Biochemist: How does a small helical protein grip a surface that mixes greasy side chains with glutamates, covering the first without stranding the second away from water?

Structural biologist: That is the problem posed by this nuclear transport factor 2 family protein from Gammaproteobacteria. Every structure and outcome here is computed, and none comes from an assay.

Biochemist: The target sequence is MNDLLEIEKIKQLKARYLRCLDTNDWESFADSMTPDCQGRYNGGKLSFDSRAAIVTYMRENLSGDKVITLHQGHQPEIEIVDEGTARGTWYLQDLVIVLEAGIRLYGSAIYSDLYRKVDGEWKIAETGYQRVFEAVEPLGEGHKITENIFSRGEEV

The starting minibinder, our first baseline, is MNITEEEAVQAAKDALEFLKENSDKFSKKEKREIFREKVRKYLPYLSGEDILSLSYQLKILLQ

Structure prediction before any mutation:
Amino acid sequence: MNDLLEIEKIKQLKARYLRCLDTNDWESFADSMTPDCQGRYNGGKLSFDSRAAIVTYMRENLSGDKVITLHQGHQPEIEIVDEGTARGTWYLQDLVIVLEAGIRLYGSAIYSDLYRKVDGEWKIAETGYQRVFEAVEPLGEGHKITENIFSRGEEV
Amino acid sequence: MNITEEEAVQAAKDALEFLKENSDKFSKKEKREIFREKVRKYLPYLSGEDILSLSYQLKILLQ
């Protein structure tokens, strides 16, 4: 199987990871990782040694209609190391709106990922990023969220 | 003002403790505004992870 096909599968894996994070699809988010996935976010300021710990942190801190997130991975540089191992470097562009605190976070970071093939499917085995920059600012008086996917769940 | 990240985190935690100790004196809306006002000057010294953690603690307190 050629490396281009495997690289495309890994691109879709990472895209799924980020989309599930932003849509709070915690089951599919968890399925993107190995059970012993290592997480080293923000240079290791947040460190986790299992998928369960990563998912618990993300679910607790990012769930609900009061935290709105955007995580976009760009410009992947992916290396197939062998049939079951690959590495990836991604530019992250992110935005986090925290309504209860009235603030907006935004910035960029560089992800470093290790992927392992499990039963023929690529999974994230290690993930983490180093910040390039991060900015925080209060939401202004004119700030208005006109659409929020997490507030629509009870439509008739 | 020139303070450390740890000092800014502690100041924000002190604000949360103040609100917890005075929970019966304030509405949910008032608690949110008090937190924002007490923390505003420390925002330049807090990381995104600090803010998410503190915001989670505020969310629990407001329940």

What does the replacement R36T do in the binder's second helix?

Structural biologist: Predicted binding is weaker. Arg36 hydrogen-bonds to the backbone of the target's Leu99 and Glu100 and rests against Ala101 and Gly102. Threonine is probably too short to reach, and no reliable complex emerges.

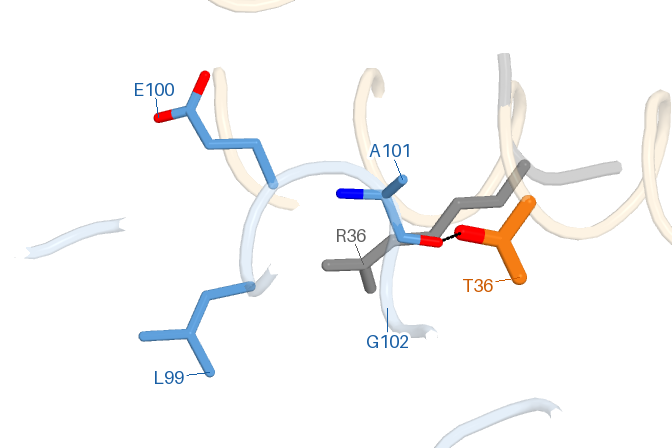
R36T near Leu99 to Gly102, with the old side chain gray, the new one orange and target residues blue. These views use one predicted model apiece and draw its polar contacts as dashes; the text goes by what most predictions agree on, which may be fewer bonds.

Biochemist: And E49T, in the third helix?

Structural biologist: The modelled interaction is essentially unchanged, so the baseline stays. Threonine keeps the hydrogen bond to the target's Asn42 and the contact with Leu46. Removing a negative charge near the target's Glu134 brings no clear benefit.

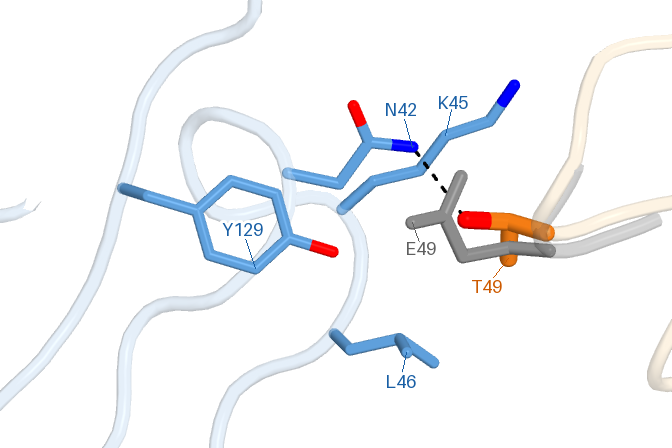
E49T beside the target's Asn42, Lys45 and Leu46.

Biochemist: What about R32L, R36K, L43H and I51P together?

Structural biologist: Predicted binding is much weaker, with no dependable placement. Leucine cannot keep Arg32's salt bridge to the target's Glu100, and the binder's Leu43 and Ile51 both covered the target's Ile103. Proline may also distort the third helix, but the causes cannot be separated.

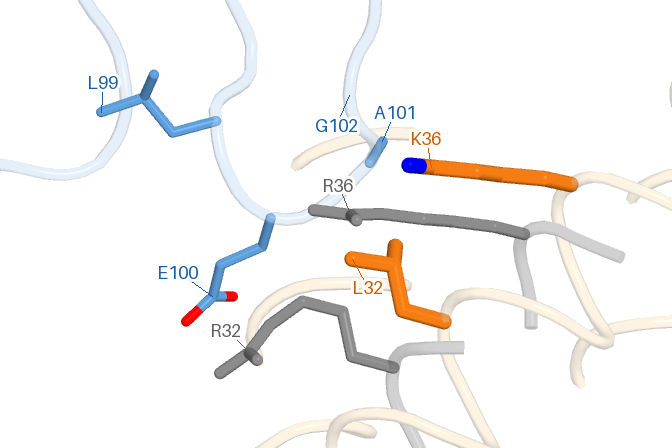
R36K and R32L near the target's Leu99 to Gly102.

Biochemist: The next step is L58F, in the third helix.

Structural biologist: The modelled interaction gets stronger, making this the baseline. Phenylalanine lies against the target's Glu100 as leucine did, perhaps covering its aliphatic stem better. The binder's Phe35, Val39 and Arg40 gain contacts with Glu100, Ala101 and Pro138 respectively, while Ile51 loses Val136.

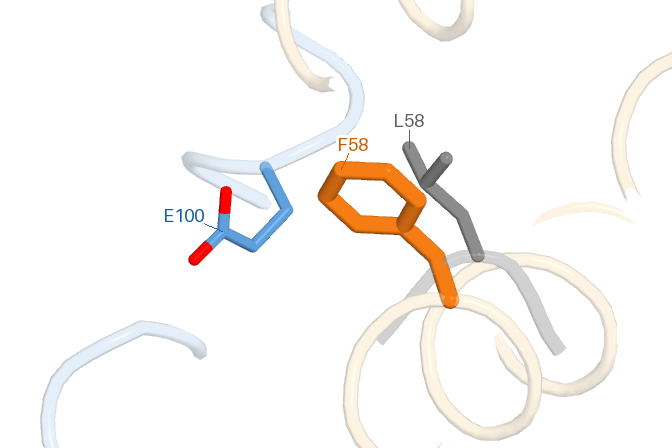
L58F beside the target's Glu100.

Biochemist: How do F35Y, E49Q and Y56H fare?

Structural biologist: Predicted binding is stronger again, and all three carry forward. Tyr35 stays against the target's Glu100 and Ala101. Gln49 keeps the Asn42 hydrogen bond without a charge near Glu134, and His56 adds a hydrogen bond to Glu60's backbone. These may outweigh the lost polar links to the target's Lys45, though no single replacement earns the credit.

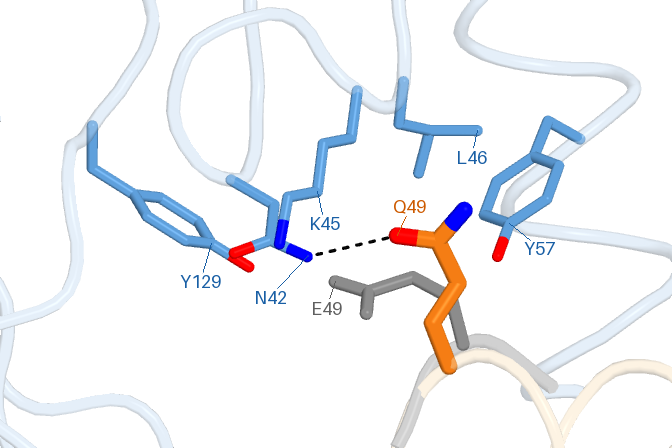
E49Q near the target's Asn42, Lys45 and Leu46.

Biochemist: Then Y35F, L43A, Q49N and S55D?

Structural biologist: The modelled interaction gets weaker. Leu43 now spans the target's Val136, Glu137 and Pro138, whereas alanine only grazes Val136, a plausible cost. Phe35 retains its contacts, Asn49 still bonds to Asn42, and Asp55 puts a charge against the target's nonpolar Val98.

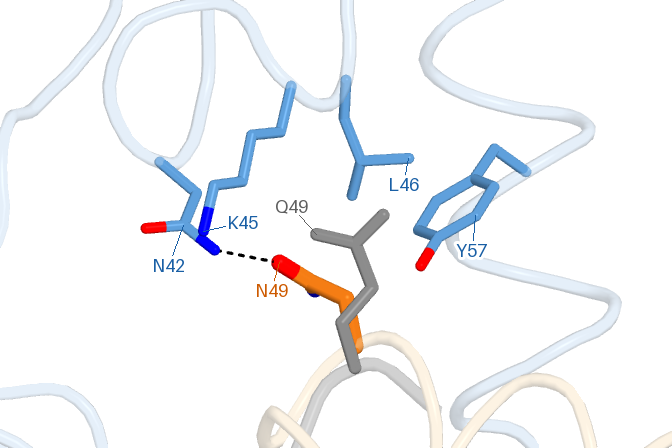
Q49N near the target's Asn42, Lys45 and Leu46.

Biochemist: What does Y35M do alone?

Structural biologist: It makes predicted binding far weaker, leaving the binder's position uncertain. I infer that the target's Glu100 and Ala101 suit a flat ring better than a flexible chain.

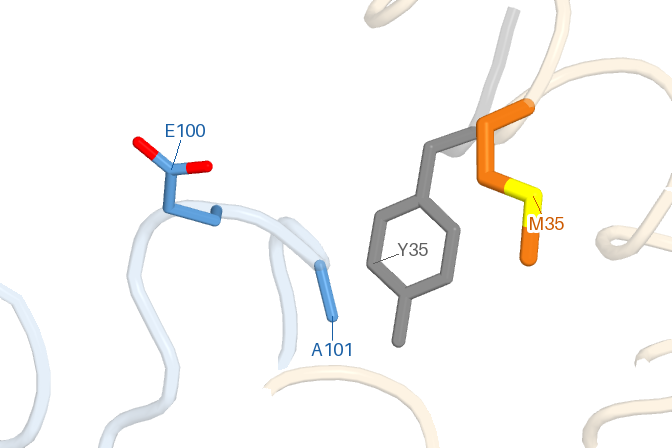
Y35M beside the target's Glu100 and Ala101.

Biochemist: And R32M, L43Y and L52H?

Structural biologist: The modelled interaction gets much weaker, and no trustworthy arrangement appears. Methionine cannot pair with Glu100's charge, tyrosine may crowd the Val136 patch, and histidine brings polarity where the binder's Leu52 met the target's Leu62. Any could contribute.

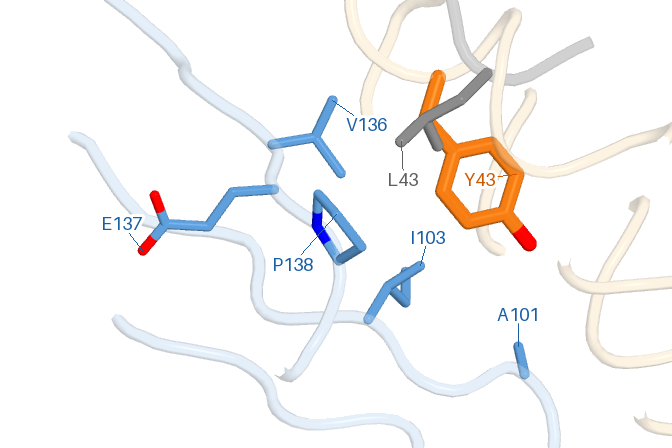
L43Y near the target's Ile103 and Val136 to Pro138.

Biochemist: Suppose we take Y35W, G48N and L52M.

Structural biologist: Predicted binding is far weaker, without a settled complex. The binder's Gly48 hydrogen-bonds through its backbone to the target's Glu134, a close approach that a side chain might obstruct. Tryptophan's bulk or methionine's different shape could also matter.

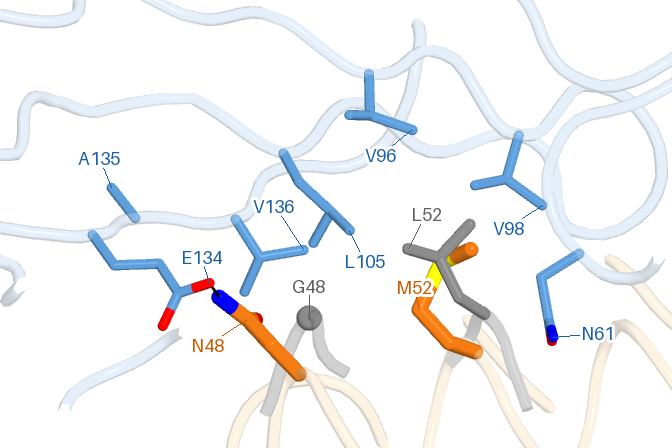
L52M and G48N near the target's Val96, Leu105 and Glu134.

Biochemist: What of R32L, R36Y and R40E, all in the second helix?

Structural biologist: Much weaker predicted binding, and no credible docking. The arginines that met the target's Glu100, its neighbouring backbone and Pro138 all go, and the added negative charge probably suits this acidic region poorly.

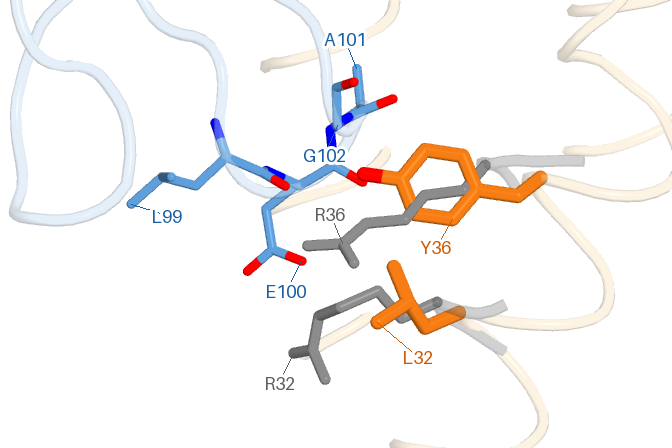
R36Y and R32L laid onto the baseline's pose, near the target's Leu99 to Gly102.

Biochemist: And R36F, L52N and K59V?

Structural biologist: Here the modelled interaction gets far weaker, with no convincing fit. Phenylalanine cannot make Arg36's hydrogen bonds, and asparagine is a polar partner for the target's Leu62. The binder's Lys59 only skimmed Glu60 and Ser63.

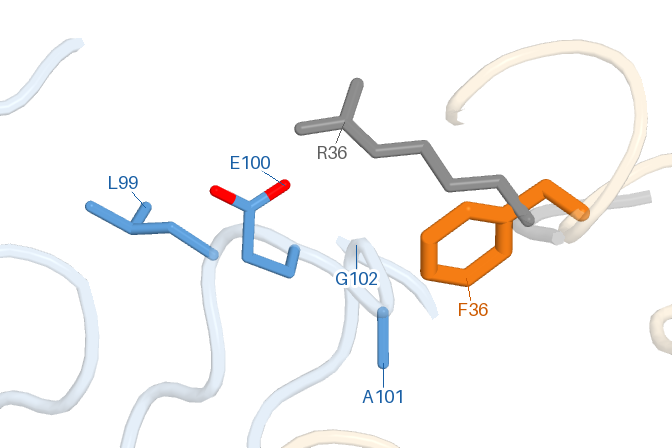
R36F laid onto the baseline's pose, near the target's Leu99 to Gly102.

Biochemist: How about S47G, L52Y, S53M and F58L?

Structural biologist: Predicted binding is much weaker, and the placement is unresolved. F58L undoes an earlier gain at Glu100, and tyrosine may be too large beside the target's Leu62. Both serines, in the binder's loop and third helix, had only marginal contacts.

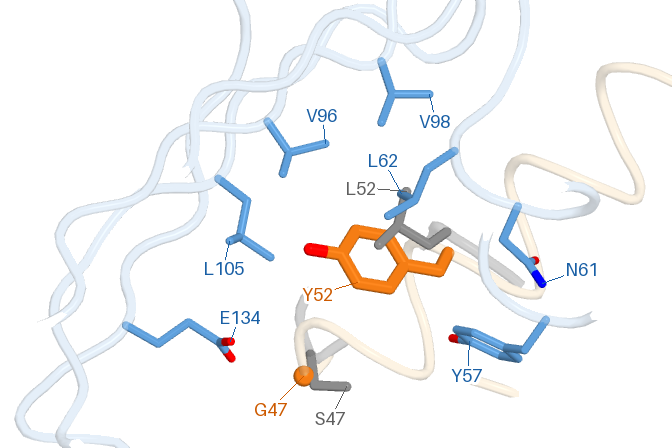
L52Y and S47G near the target's Asn61, Leu62 and Glu134.

Biochemist: Next come A12M, E21D, L52I and S53E.

Structural biologist: The modelled interaction gets stronger, and all four enter the baseline. Where leucine met just the target's Leu62, branched Ile52 also reaches Asn61, Val96 and Leu105. Glu53 lies against the target's Tyr57 and hydrogen-bonds to it. These seem the likely contributors, since Met12 and Asp21, in the first helix, make no lasting target contact.

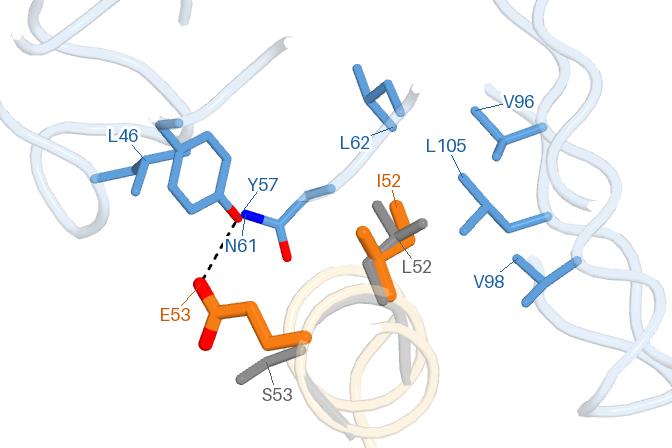
L52I and S53E near the target's Tyr57, Leu62, Val96 and Leu105.

Biochemist: What happens with R32K, L43E and L62F in the binder?

Structural biologist: Predicted binding is weaker. Lysine keeps the positive charge but loses the Glu100 salt bridge, perhaps for lack of reach. Glu43 holds the target's Val136 but gives up Glu137 and Pro138, and Phe62 makes no steady contact.

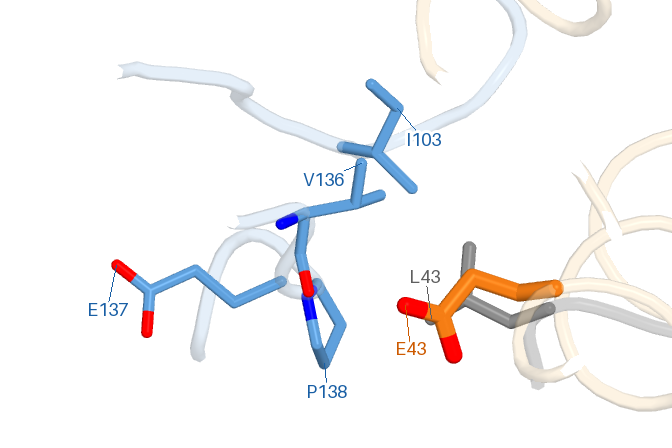
L43E near the target's Val136, Glu137 and Pro138.

Biochemist: And the binder's Y35F, R36Q and L62I?

Structural biologist: Predicted binding is about the same, so the baseline stands. Glutamine's amide preserves the hydrogen bonds to the Leu99 and Glu100 backbone, suggesting that position 36 needs a well-placed donor more than a charge. Phe35 keeps tyrosine's contacts, and Ile62 remains peripheral.

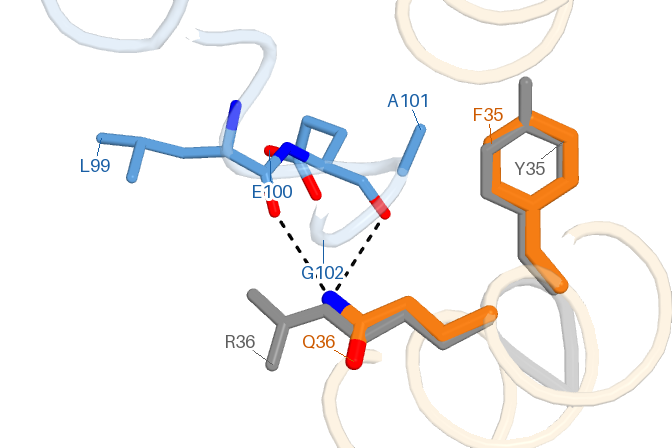
R36Q and Y35F near the target's Leu99 to Gly102.

Biochemist: What do R32M, R36Y, V39H and L43R do?

Structural biologist: The modelled interaction gets far weaker. The Glu100 salt bridge and position 36's backbone bonds vanish, His39 only brushes Ala101 and Ile103, and Arg43 shifts to Ile103. Even the binder's unchanged Tyr35 and Phe58 lose Glu100, suggesting that these contacts support one another.

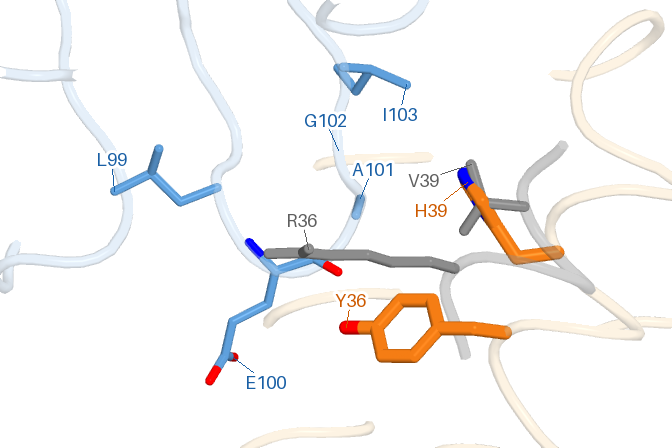
R36Y and V39H near the target's Leu99 to Ile103.

Biochemist: And L43V, F58E and L62F in the binder?

Structural biologist: Predicted binding is weaker. Valine reaches Val136 but not Glu137 or Pro138, and Glu58 scarcely meets the target's Glu100, which probably repels it. Phe62 picks up Glu100 and Ser55 bonds to Asn61's backbone, but the binder's Arg32, Tyr35 and His56 lose packing.

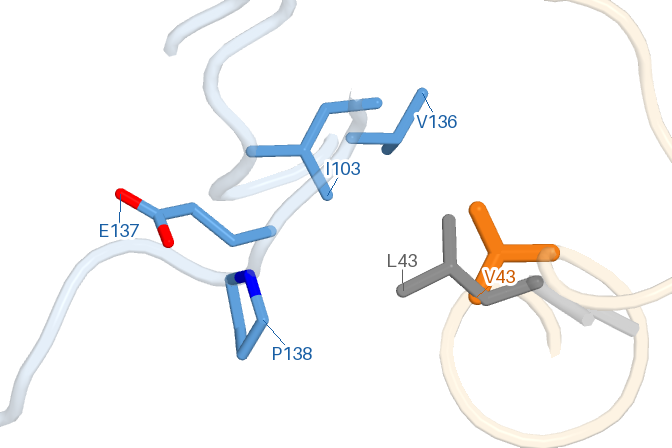
L43V near the target's Val136, Glu137 and Pro138.

Biochemist: Which design is best overall?

Structural biologist: The one carrying L58F, then F35Y, E49Q and Y56H, then A12M, E21D, L52I and S53E. Its predicted binding is far stronger than the start's, with a confidently modelled interface.

Its sequence is MNITEEEAVQAMKDALEFLKDNSDKFSKKEKREIYREKVRKYLPYLSGQDIIELSHQFKILLQ

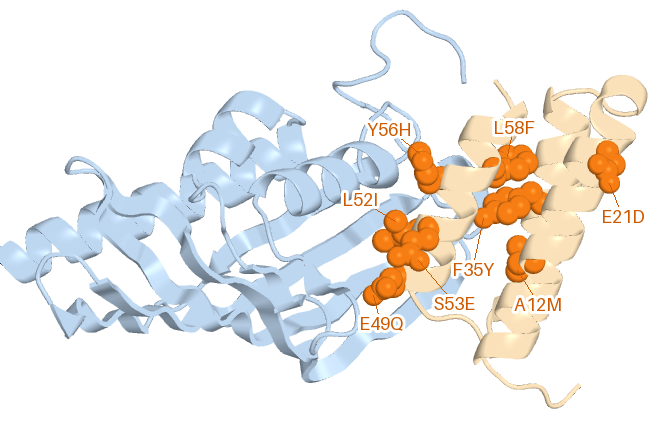
The final complex, with the target pale blue, the binder pale orange and side chains differing from the start as orange spheres.

Biochemist: So what does this target want from a binder?

Structural biologist: The predictions favor surrounding the target's Glu100 and Ala101 with arginine at binder position 32, tyrosine or phenylalanine at 35, valine at 39 and phenylalanine at 58. Position 36 calls for a long hydrogen-bond donor, arginine or glutamine, to reach the backbone.

They also favor Leu43 across the target's Val136 to Pro138, Ile51 on Ile103, Ile52 among Leu62, Val96 and Leu105, and glycine at 48 beside Glu134. The binder's Gln49, Glu53 and His56 supply hydrogen bonds to Asn42, Tyr57 and Glu60's backbone.

They argue against threonine at 36 and methionine at 35. Less certainly, since these replacements came in groups, avoid losing Arg32, rings at 36, shorter or charged residues at 43, polar or aromatic ones at 52, and an acid at 58.